Researcher: The target is a guanylate kinase-like domain-containing protein from Cytomitobacter: MISMKKIVVLVGPSGSGKTSLANALSSKGFYKPVTCTTRCKRHNEKNGIDYFFISEEEFINKKYNQELVDYDYVFGTWYGVERAEFQKNDSNIVMPATFKGVSNLKSHFDNVRSVFLNPPNENVLMERMRERMMCEKLINDRILNIRDEMRNMEKCDYVISTDQDLDASCTDLERILCLKNF

The starting design is a 68-residue minibinder: SRADREIEERFERMLEELDRRLDRARQRLFENAGPDGPDEEDLREIVRLLNEYREVLNARPEFRRARR

Co-folded model of the target and the binder:
């Protein structure tokens, strides 16, 4: 019953590889919590795998009953993750989140470790700037977001580079967690 | 210690100077943008400044310890 389980939260700017790394770690035995959402399921998605697709009423009930350890309202849609997702098994947990999400999780659990994914080279940053289309205001907002997310690097427990292949990033993450806790 | 605080203040001043340079570069991007979007050279300058920002953050003693 004494668990060495860690809740690993991946933080970083857009394009840092949070989702890709979370998925790779899930393939190596980490558990990735399933998020609740109030948006409609797409035809290629599966309930209980991609998301728990629930009604807005169900979501609000979970929120008021304090069943959600993190939640956000984005463009008319609720997203949240249940406490029960962190208690399903003894596996280490990995999830992407914002730094606000790190703070929320740390208020609920003692075994949270934040890992900042330091993004790759200049070419990746340039590609991301171009993908947001032609609106200068949106590009400007992205620049400020990247700068602000970089400032969150010093607030995280660990930093790893993602300017390497995915397996190397997984290895670095596992090594860092082992050195600090084992 | 006083020495540790002075080192951290030096890094903060470097980041503040980079913030000022980034602000000026962002203003040029906004001023120079045309119907086809932002100027490529202005974007390259922004990305270069963001990389310098990252490099300063990576070099901070507190940050290097957090990587261990």
């Amino acid at each position: 019953m004494i668990s060495m389980k860690k809740i690993v939260v991946l933080v970083g700017p857009s394009g840092s590889g949070k989702t890709s790394l979370a998925n790779a770690l899930s393939s190596k035995g980490f558990y990735k919590p399933v998020t609740c959402t109030t948006r409609c399921k797409r035809h290629n998605e599966k309930n209980g795998i991609d998301y728990f697709f629930i009604s807005e009423e169900e979501f609000i009930n979970k929120k008021y009953n304090q069943e959600l350890v993190d939640y956000d309202y984005v463009f008319g849609t609720w997203y949240g993750v249940e406490r029960a997702e962190f208690q399903k098994n003894d596996s280490n947990i990995v999830m992407p989140a914002t730094f606000k999400g790190v703070s929320n999780l740390k208020s609920h659990f003692d075994n949270v470790r934040s890992v900042f994914l330091n993004p790759p080279n200049e070419n990746v940053l340039m590609e991301r700037m171009r993908e947001r289309m032609m609106c200068e205001k949106l590009i400007n907002d992205r620049i400020l977001n990247i700068r602000d997310e970089m400032r969150n690097m010093e607030k995280c427990d660990y930093v790893i580079s993602t300017d390497q292949d995915l397996d190397a990033s997984c290895t670095d993450l596992e090594r860092i967690l082992c050195l600090k806790n084992f | 210690s006083r020495a540790d605080r002075e080192i951290e203040e030096r890094f903060e001043r470097m980041l503040e100077e980079l913030d000022r340079r980034l602000d000026r570069a962002r203003q040029r991007l906004f001023e120079n943008a045309g119907p086809d979007g932002p100027d490529e050279e202005d974007l390259r300058e922004i990305v270069r400044l963001l990389n310098e920002y990252r490099e300063v953050l990576n070099a901070r003693p507190e940050f290097r310890r957090a990587r261990r």

How does it sit on the target?

Modeller: It is helical, but the prediction cannot place it reliably. Every structure and binding effect discussed here is computed, not measured. Residues numbered up to 68 will always be the binder's, and higher numbers the target's. Each candidate is compared with the template, the best design so far.

Researcher: What does E12Y/R26K/R54Y do?

Modeller: It is predicted to be deleterious. Positions 12 and 26 lie in the first helix and 54 in the second. Neither design has a dependable placement, so contacts cannot explain the difference. The starting design remains the template.

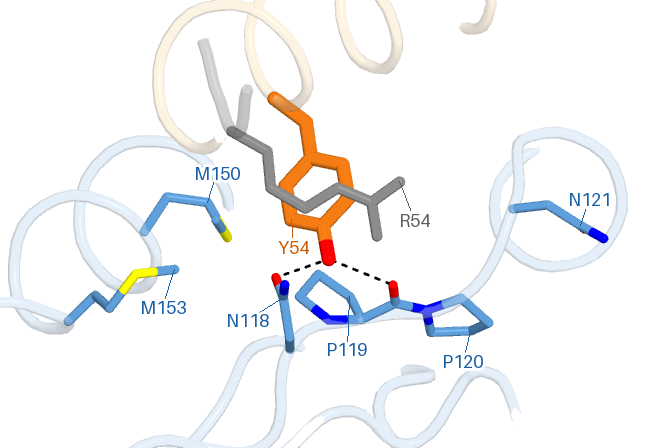
R54Y near target Asn118, Pro119 and Met150, with the old side chain gray, the new one orange and target residues blue. Each close-up shows one of several predicted models, with close polar atoms joined by dashes; the text goes by what most predictions agree on, which may be fewer bonds.

Researcher: And D19E/N58L/P61V?

Modeller: The modelled interface improves greatly, and this becomes the template. The binder now has a defined position. Glu19, in the first helix, forms a salt bridge with target Arg151. In the second, Leu58 rests on Met153, and Val61 on Met153 and Glu154. Nonpolar side chains suit methionine, and removing proline may steady the helix, but no single edit can be credited.

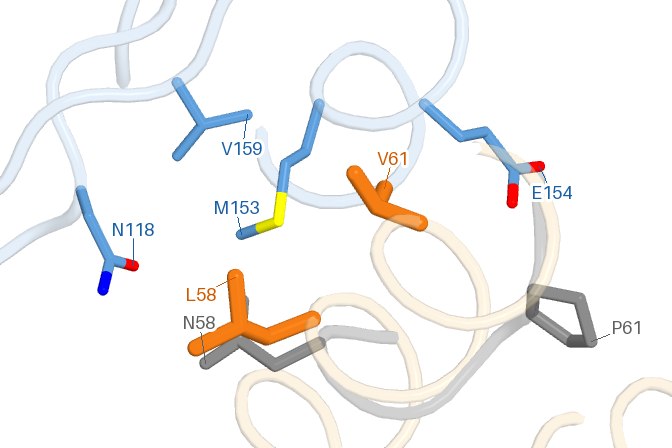
N58L/P61V with target Asn118, Met153, Glu154 and Val159.

Researcher: What about V47I/R54G?

Modeller: The pair is favored by the calculation and carried forward. Ile47 keeps valine's contacts with target Glu122, Leu125 and Met126, and also reaches Met129. Arg54 lay against Pro119 and Met150, whereas glycine only grazes the target. Binder Leu57 gains Met153, though Asp23 loses its salt bridge to Arg147. Removing the bulky arginine may let the second helix settle more snugly.

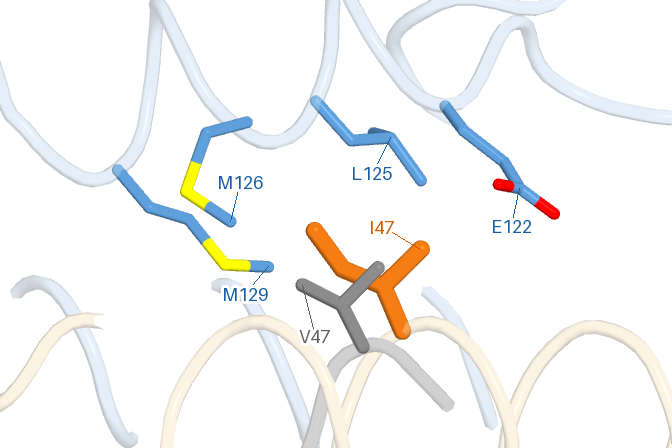
V47I with target Glu122, Leu125, Met126 and Met129.

Researcher: How does I47V/G54R/L58N fare?

Modeller: It is strongly disfavored by the calculation. Val47 falls short of target Met129, and Asn58 gives up leucine's contact with Val159. Arg54 and Asn58 both hydrogen-bond to Asn118, which apparently does not make up for the lost nonpolar packing.

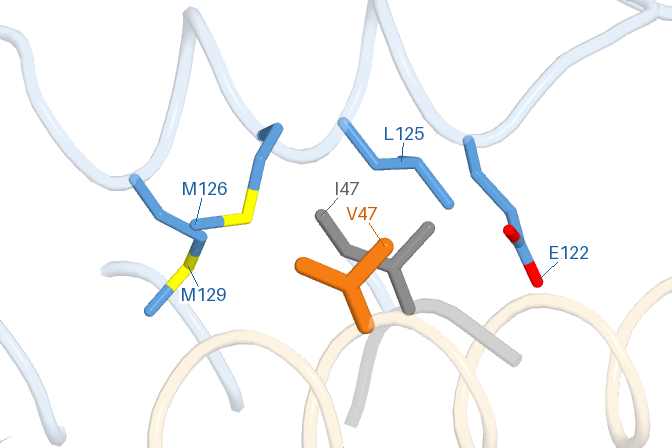
I47V beside target Glu122, Leu125, Met126 and Met129.

Researcher: What happens with E12M/E40W/L57R?

Modeller: The modelled interface deteriorates sharply, and the binder can no longer be placed with confidence. In the template, Glu12 pairs with target Arg151, Glu40 skims Met126 and Arg130, and Leu57 covers Met150, Arg151 and Met153. Removing an acid and adding a positive charge near Arg151 could be responsible, as could the bulky tryptophan.

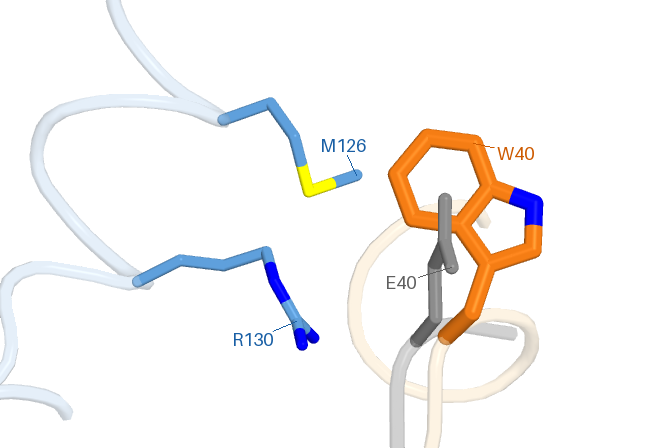
E40W laid onto the template's pose, with target Met126 and Arg130.

Researcher: And E41A/I46V?

Modeller: This candidate is predicted to be neutral, so the template stays. Position 41 has no lasting contact as either residue, and Val46 meets target Ile143 as isoleucine did. That contact seems to tolerate a slightly smaller side chain.

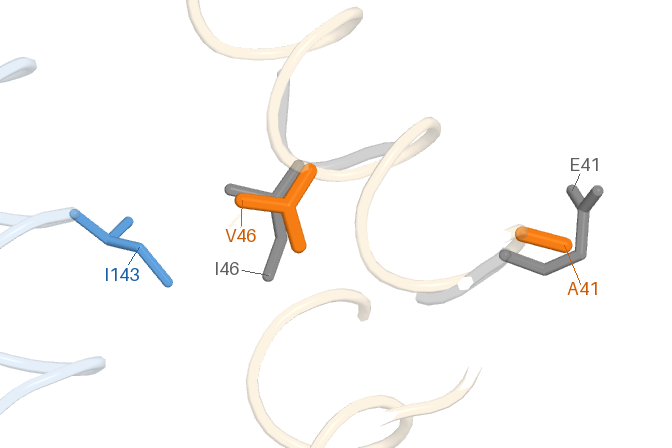
E41A/I46V with target Ile143.

Researcher: What comes of E12R/L15A/V61I?

Modeller: It is predicted to be very harmful. Arg12 loses glutamate's salt bridge to target Arg151, and Ala15 no longer reaches that residue as leucine did. Ile61 keeps valine's partners, Met153 and Glu154. The likelier cause is therefore the loss of charge pairing and cover around Arg151.

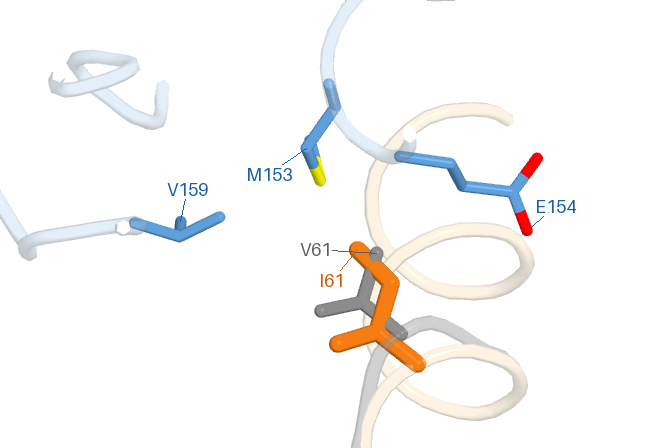
V61I with target Met153, Glu154 and Val159.

Researcher: How about R44N/L50V/N51I?

Modeller: The calculation strongly disfavors it. Leu50 sat against target Ile146 and Arg147, while the shorter valine only brushes Ile146 and Met150. Ile51 touches Glu122 but cannot supply asparagine's hydrogen bond. Position 44 trades packing on Met126 for a hydrogen bond to Arg130, and binder Glu12 loses its salt bridge. Any of these losses could contribute.

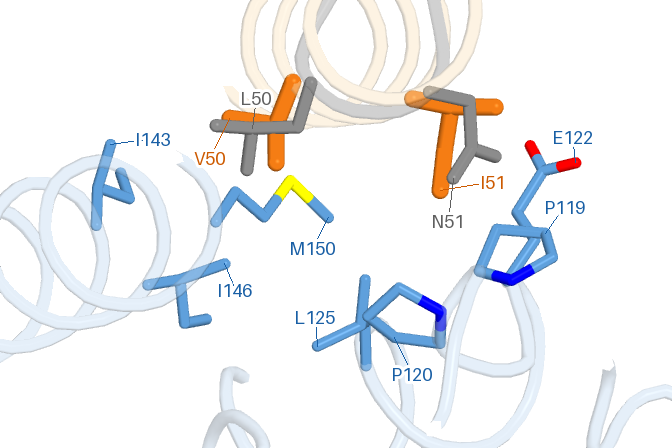
L50V/N51I with target Glu122, Ile143, Ile146 and Met150.

Researcher: What does E40D/L58F/R64Y give?

Modeller: It is predicted to be highly deleterious, leaving no reliable placement. The template's Leu58 fits against target Met153 and Val159, where phenylalanine may be too large, and tyrosine cannot reproduce Arg64's salt bridge to Glu154. Glu40 had little contact to lose. These are inferences from the old contacts alone.

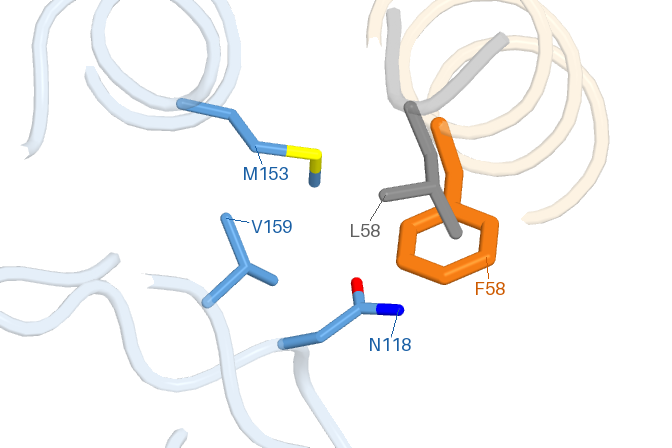
L58F with target Asn118, Met153 and Val159.

Researcher: And F30A/I47V/Y53F?

Modeller: The modelled interface deteriorates greatly. Val47 again misses target Met129. Phe53 keeps the ring against Arg147, Met150 and Arg151, but lacks the hydroxyl for tyrosine's hydrogen bond to Arg151. Ala30 retains Glu136 and loses Asn140. Each edit removes something, so the cost cannot be assigned to one.

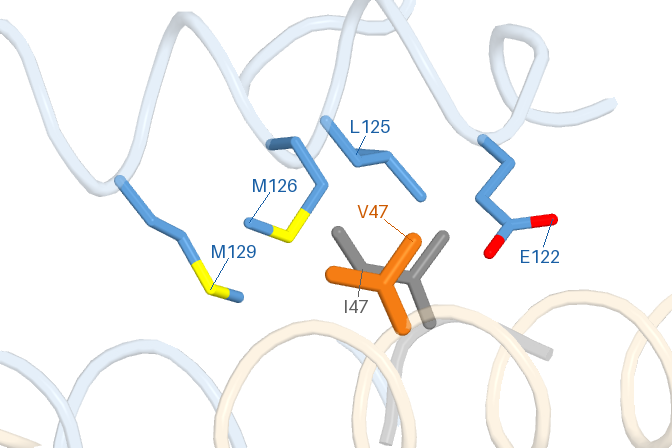
I47V among target Glu122, Leu125, Met126 and Met129.

Researcher: What about R26L/Y53F?

Modeller: This pair is predicted to be very harmful. Arg26 hydrogen-bonded to target Asn140 and lay along Ile143 and Leu144, whereas leucine keeps only Ile143. Phe53 again drops the bond to Arg151. Although Arg26 sat near the like-charged Arg147, relieving that repulsion seems not to offset the losses.

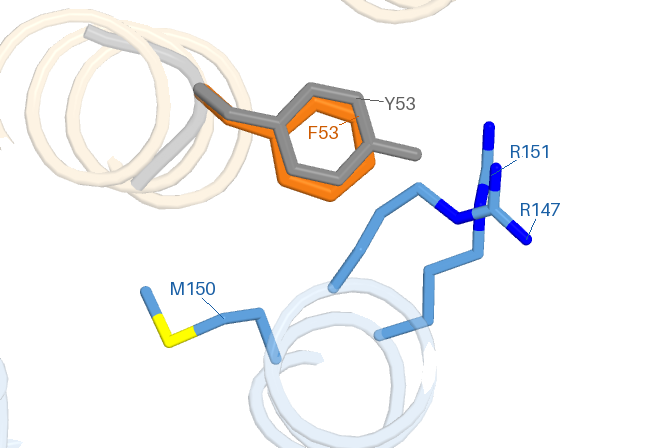
Y53F with target Arg147, Met150 and Arg151.

Researcher: How does F30A/E40N/E55R do?

Modeller: It is predicted to be beneficial and becomes the template. Where Glu40 hardly met the target, Asn40 lies against Arg130 and hydrogen-bonds to it. The backbone of binder Asp36, in the loop, now bonds to Arg130 too. Ala30 gives up most of phenylalanine's contact, and position 55 has no steady partner before or after. The gain plausibly arises around Arg130, though E40N is not isolated.

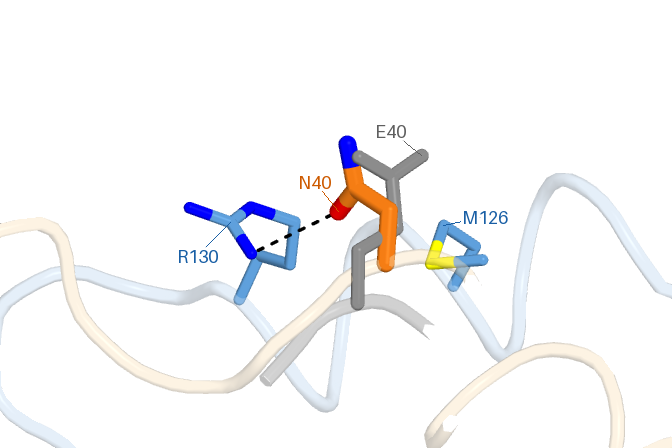
E40N with target Met126 and Arg130.

Researcher: And R26L/Y53F/L57R on that template?

Modeller: It is heavily disfavored by the calculation. The hydrogen bonds from position 26 to target Asn140 and from 53 to Arg151 disappear. Arg57 gains a salt bridge with Glu154 but loses leucine's contact with Met150. Because R26L/Y53F was already very costly on the previous template, this says little about L57R itself.

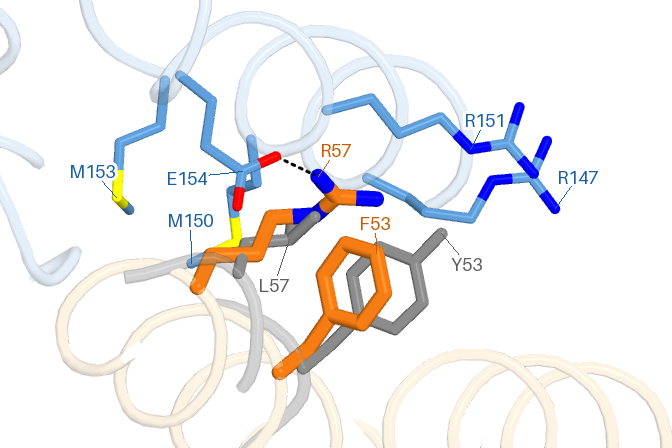
Y53F/L57R with target Arg147, Met150, Arg151, Met153 and Glu154.

Researcher: What is the effect of E12D/I47A/G54R?

Modeller: The modelled interface deteriorates. Asp12 keeps the negative charge but seems too short to reach target Arg151. Ala47 loses Leu125 and Met129. Arg54 adds hydrogen bonds to the backbone of Pro119 and Pro120, yet these apparently do not compensate, and the contacts around Arg130 thin out.

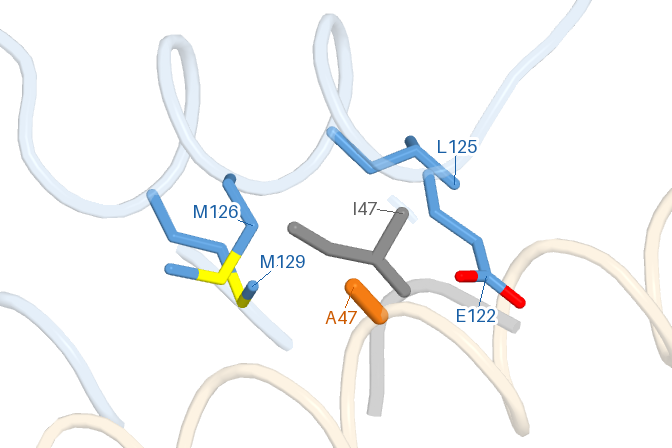
I47A with target Glu122, Leu125, Met126 and Met129.

Researcher: What about N40E/I47V/V61A?

Modeller: It is predicted to be strongly deleterious. Glu40 forms a salt bridge with target Arg130, but the binder's loop loses its backbone hydrogen bonds to that arginine, from Asp36 and Pro38. Val47 loses Met129 and Ala61 loses Met153. A new charge pair seems a poor exchange for the loop bonds and methionine packing.

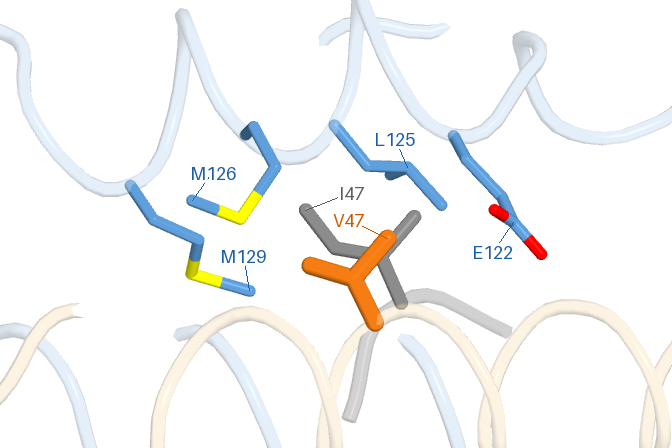
I47V shown with target Glu122, Leu125, Met126 and Met129.

Researcher: And I47V/L57F/L58A?

Modeller: The calculation disfavors it. Val47 once more lacks target Met129, Phe57 exchanges Met150 for Glu154, and Ala58 keeps Met153 but not Val159. Reduced nonpolar contact along the second helix is a reasonable explanation.

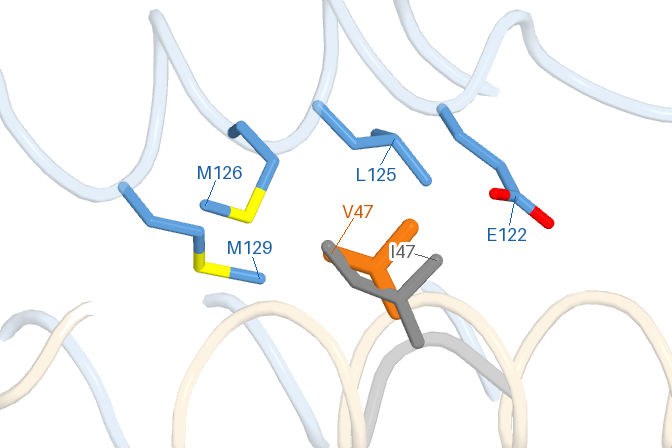
I47V near target Glu122, Leu125, Met126 and Met129.

Researcher: Which design is best overall?

Modeller: The one carrying D19E/F30A/E40N/V47I/R54G/E55R/N58L/P61V. It is predicted to be far better than the start, with a confidently modelled interface.

Its sequence is: SRADREIEERFERMLEELERRLDRARQRLAENAGPDGPDNEDLREIIRLLNEYGRVLLARVEFRRARR

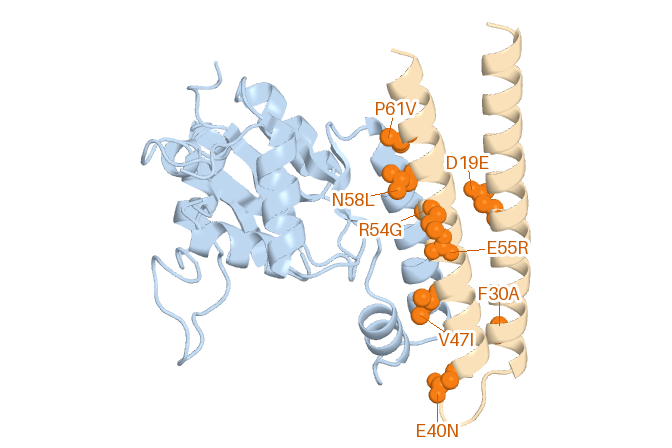
The whole final complex, with the target pale blue, the binder pale orange and side chains that differ from the start as orange spheres.

Researcher: What does this target want from a binder?

Modeller: The predictions favor a helix with a stripe of medium-sized nonpolar side chains over the target's methionine-rich surface. Binder Leu43 and Ile47 cover Met126 and Met129, Leu50 meets Ile143 and Ile146, and Leu57, Leu58 and Val61 surround Met153. Position 46 appears to accept valine or isoleucine, and the best design has glycine at 54.

Around that stripe, they favor polar partners with the reach to make their bonds. Target Arg151 takes binder Glu12, Glu19 and the Tyr53 hydroxyl, while Arg130 takes Asn40 and the loop backbone. Binder Arg26 bonds to Asn140, Asn51 to Glu122, and Arg64 to Glu154.

The edits came in groups, so advice on single positions is inference. With that caution, the predictions argue against shrinking 47, 50 or 58, putting aromatic rings at 57 or 58, placing arginine at 54 or 57, replacing Glu12, or removing the hydrogen-bonding groups at 26 and 53.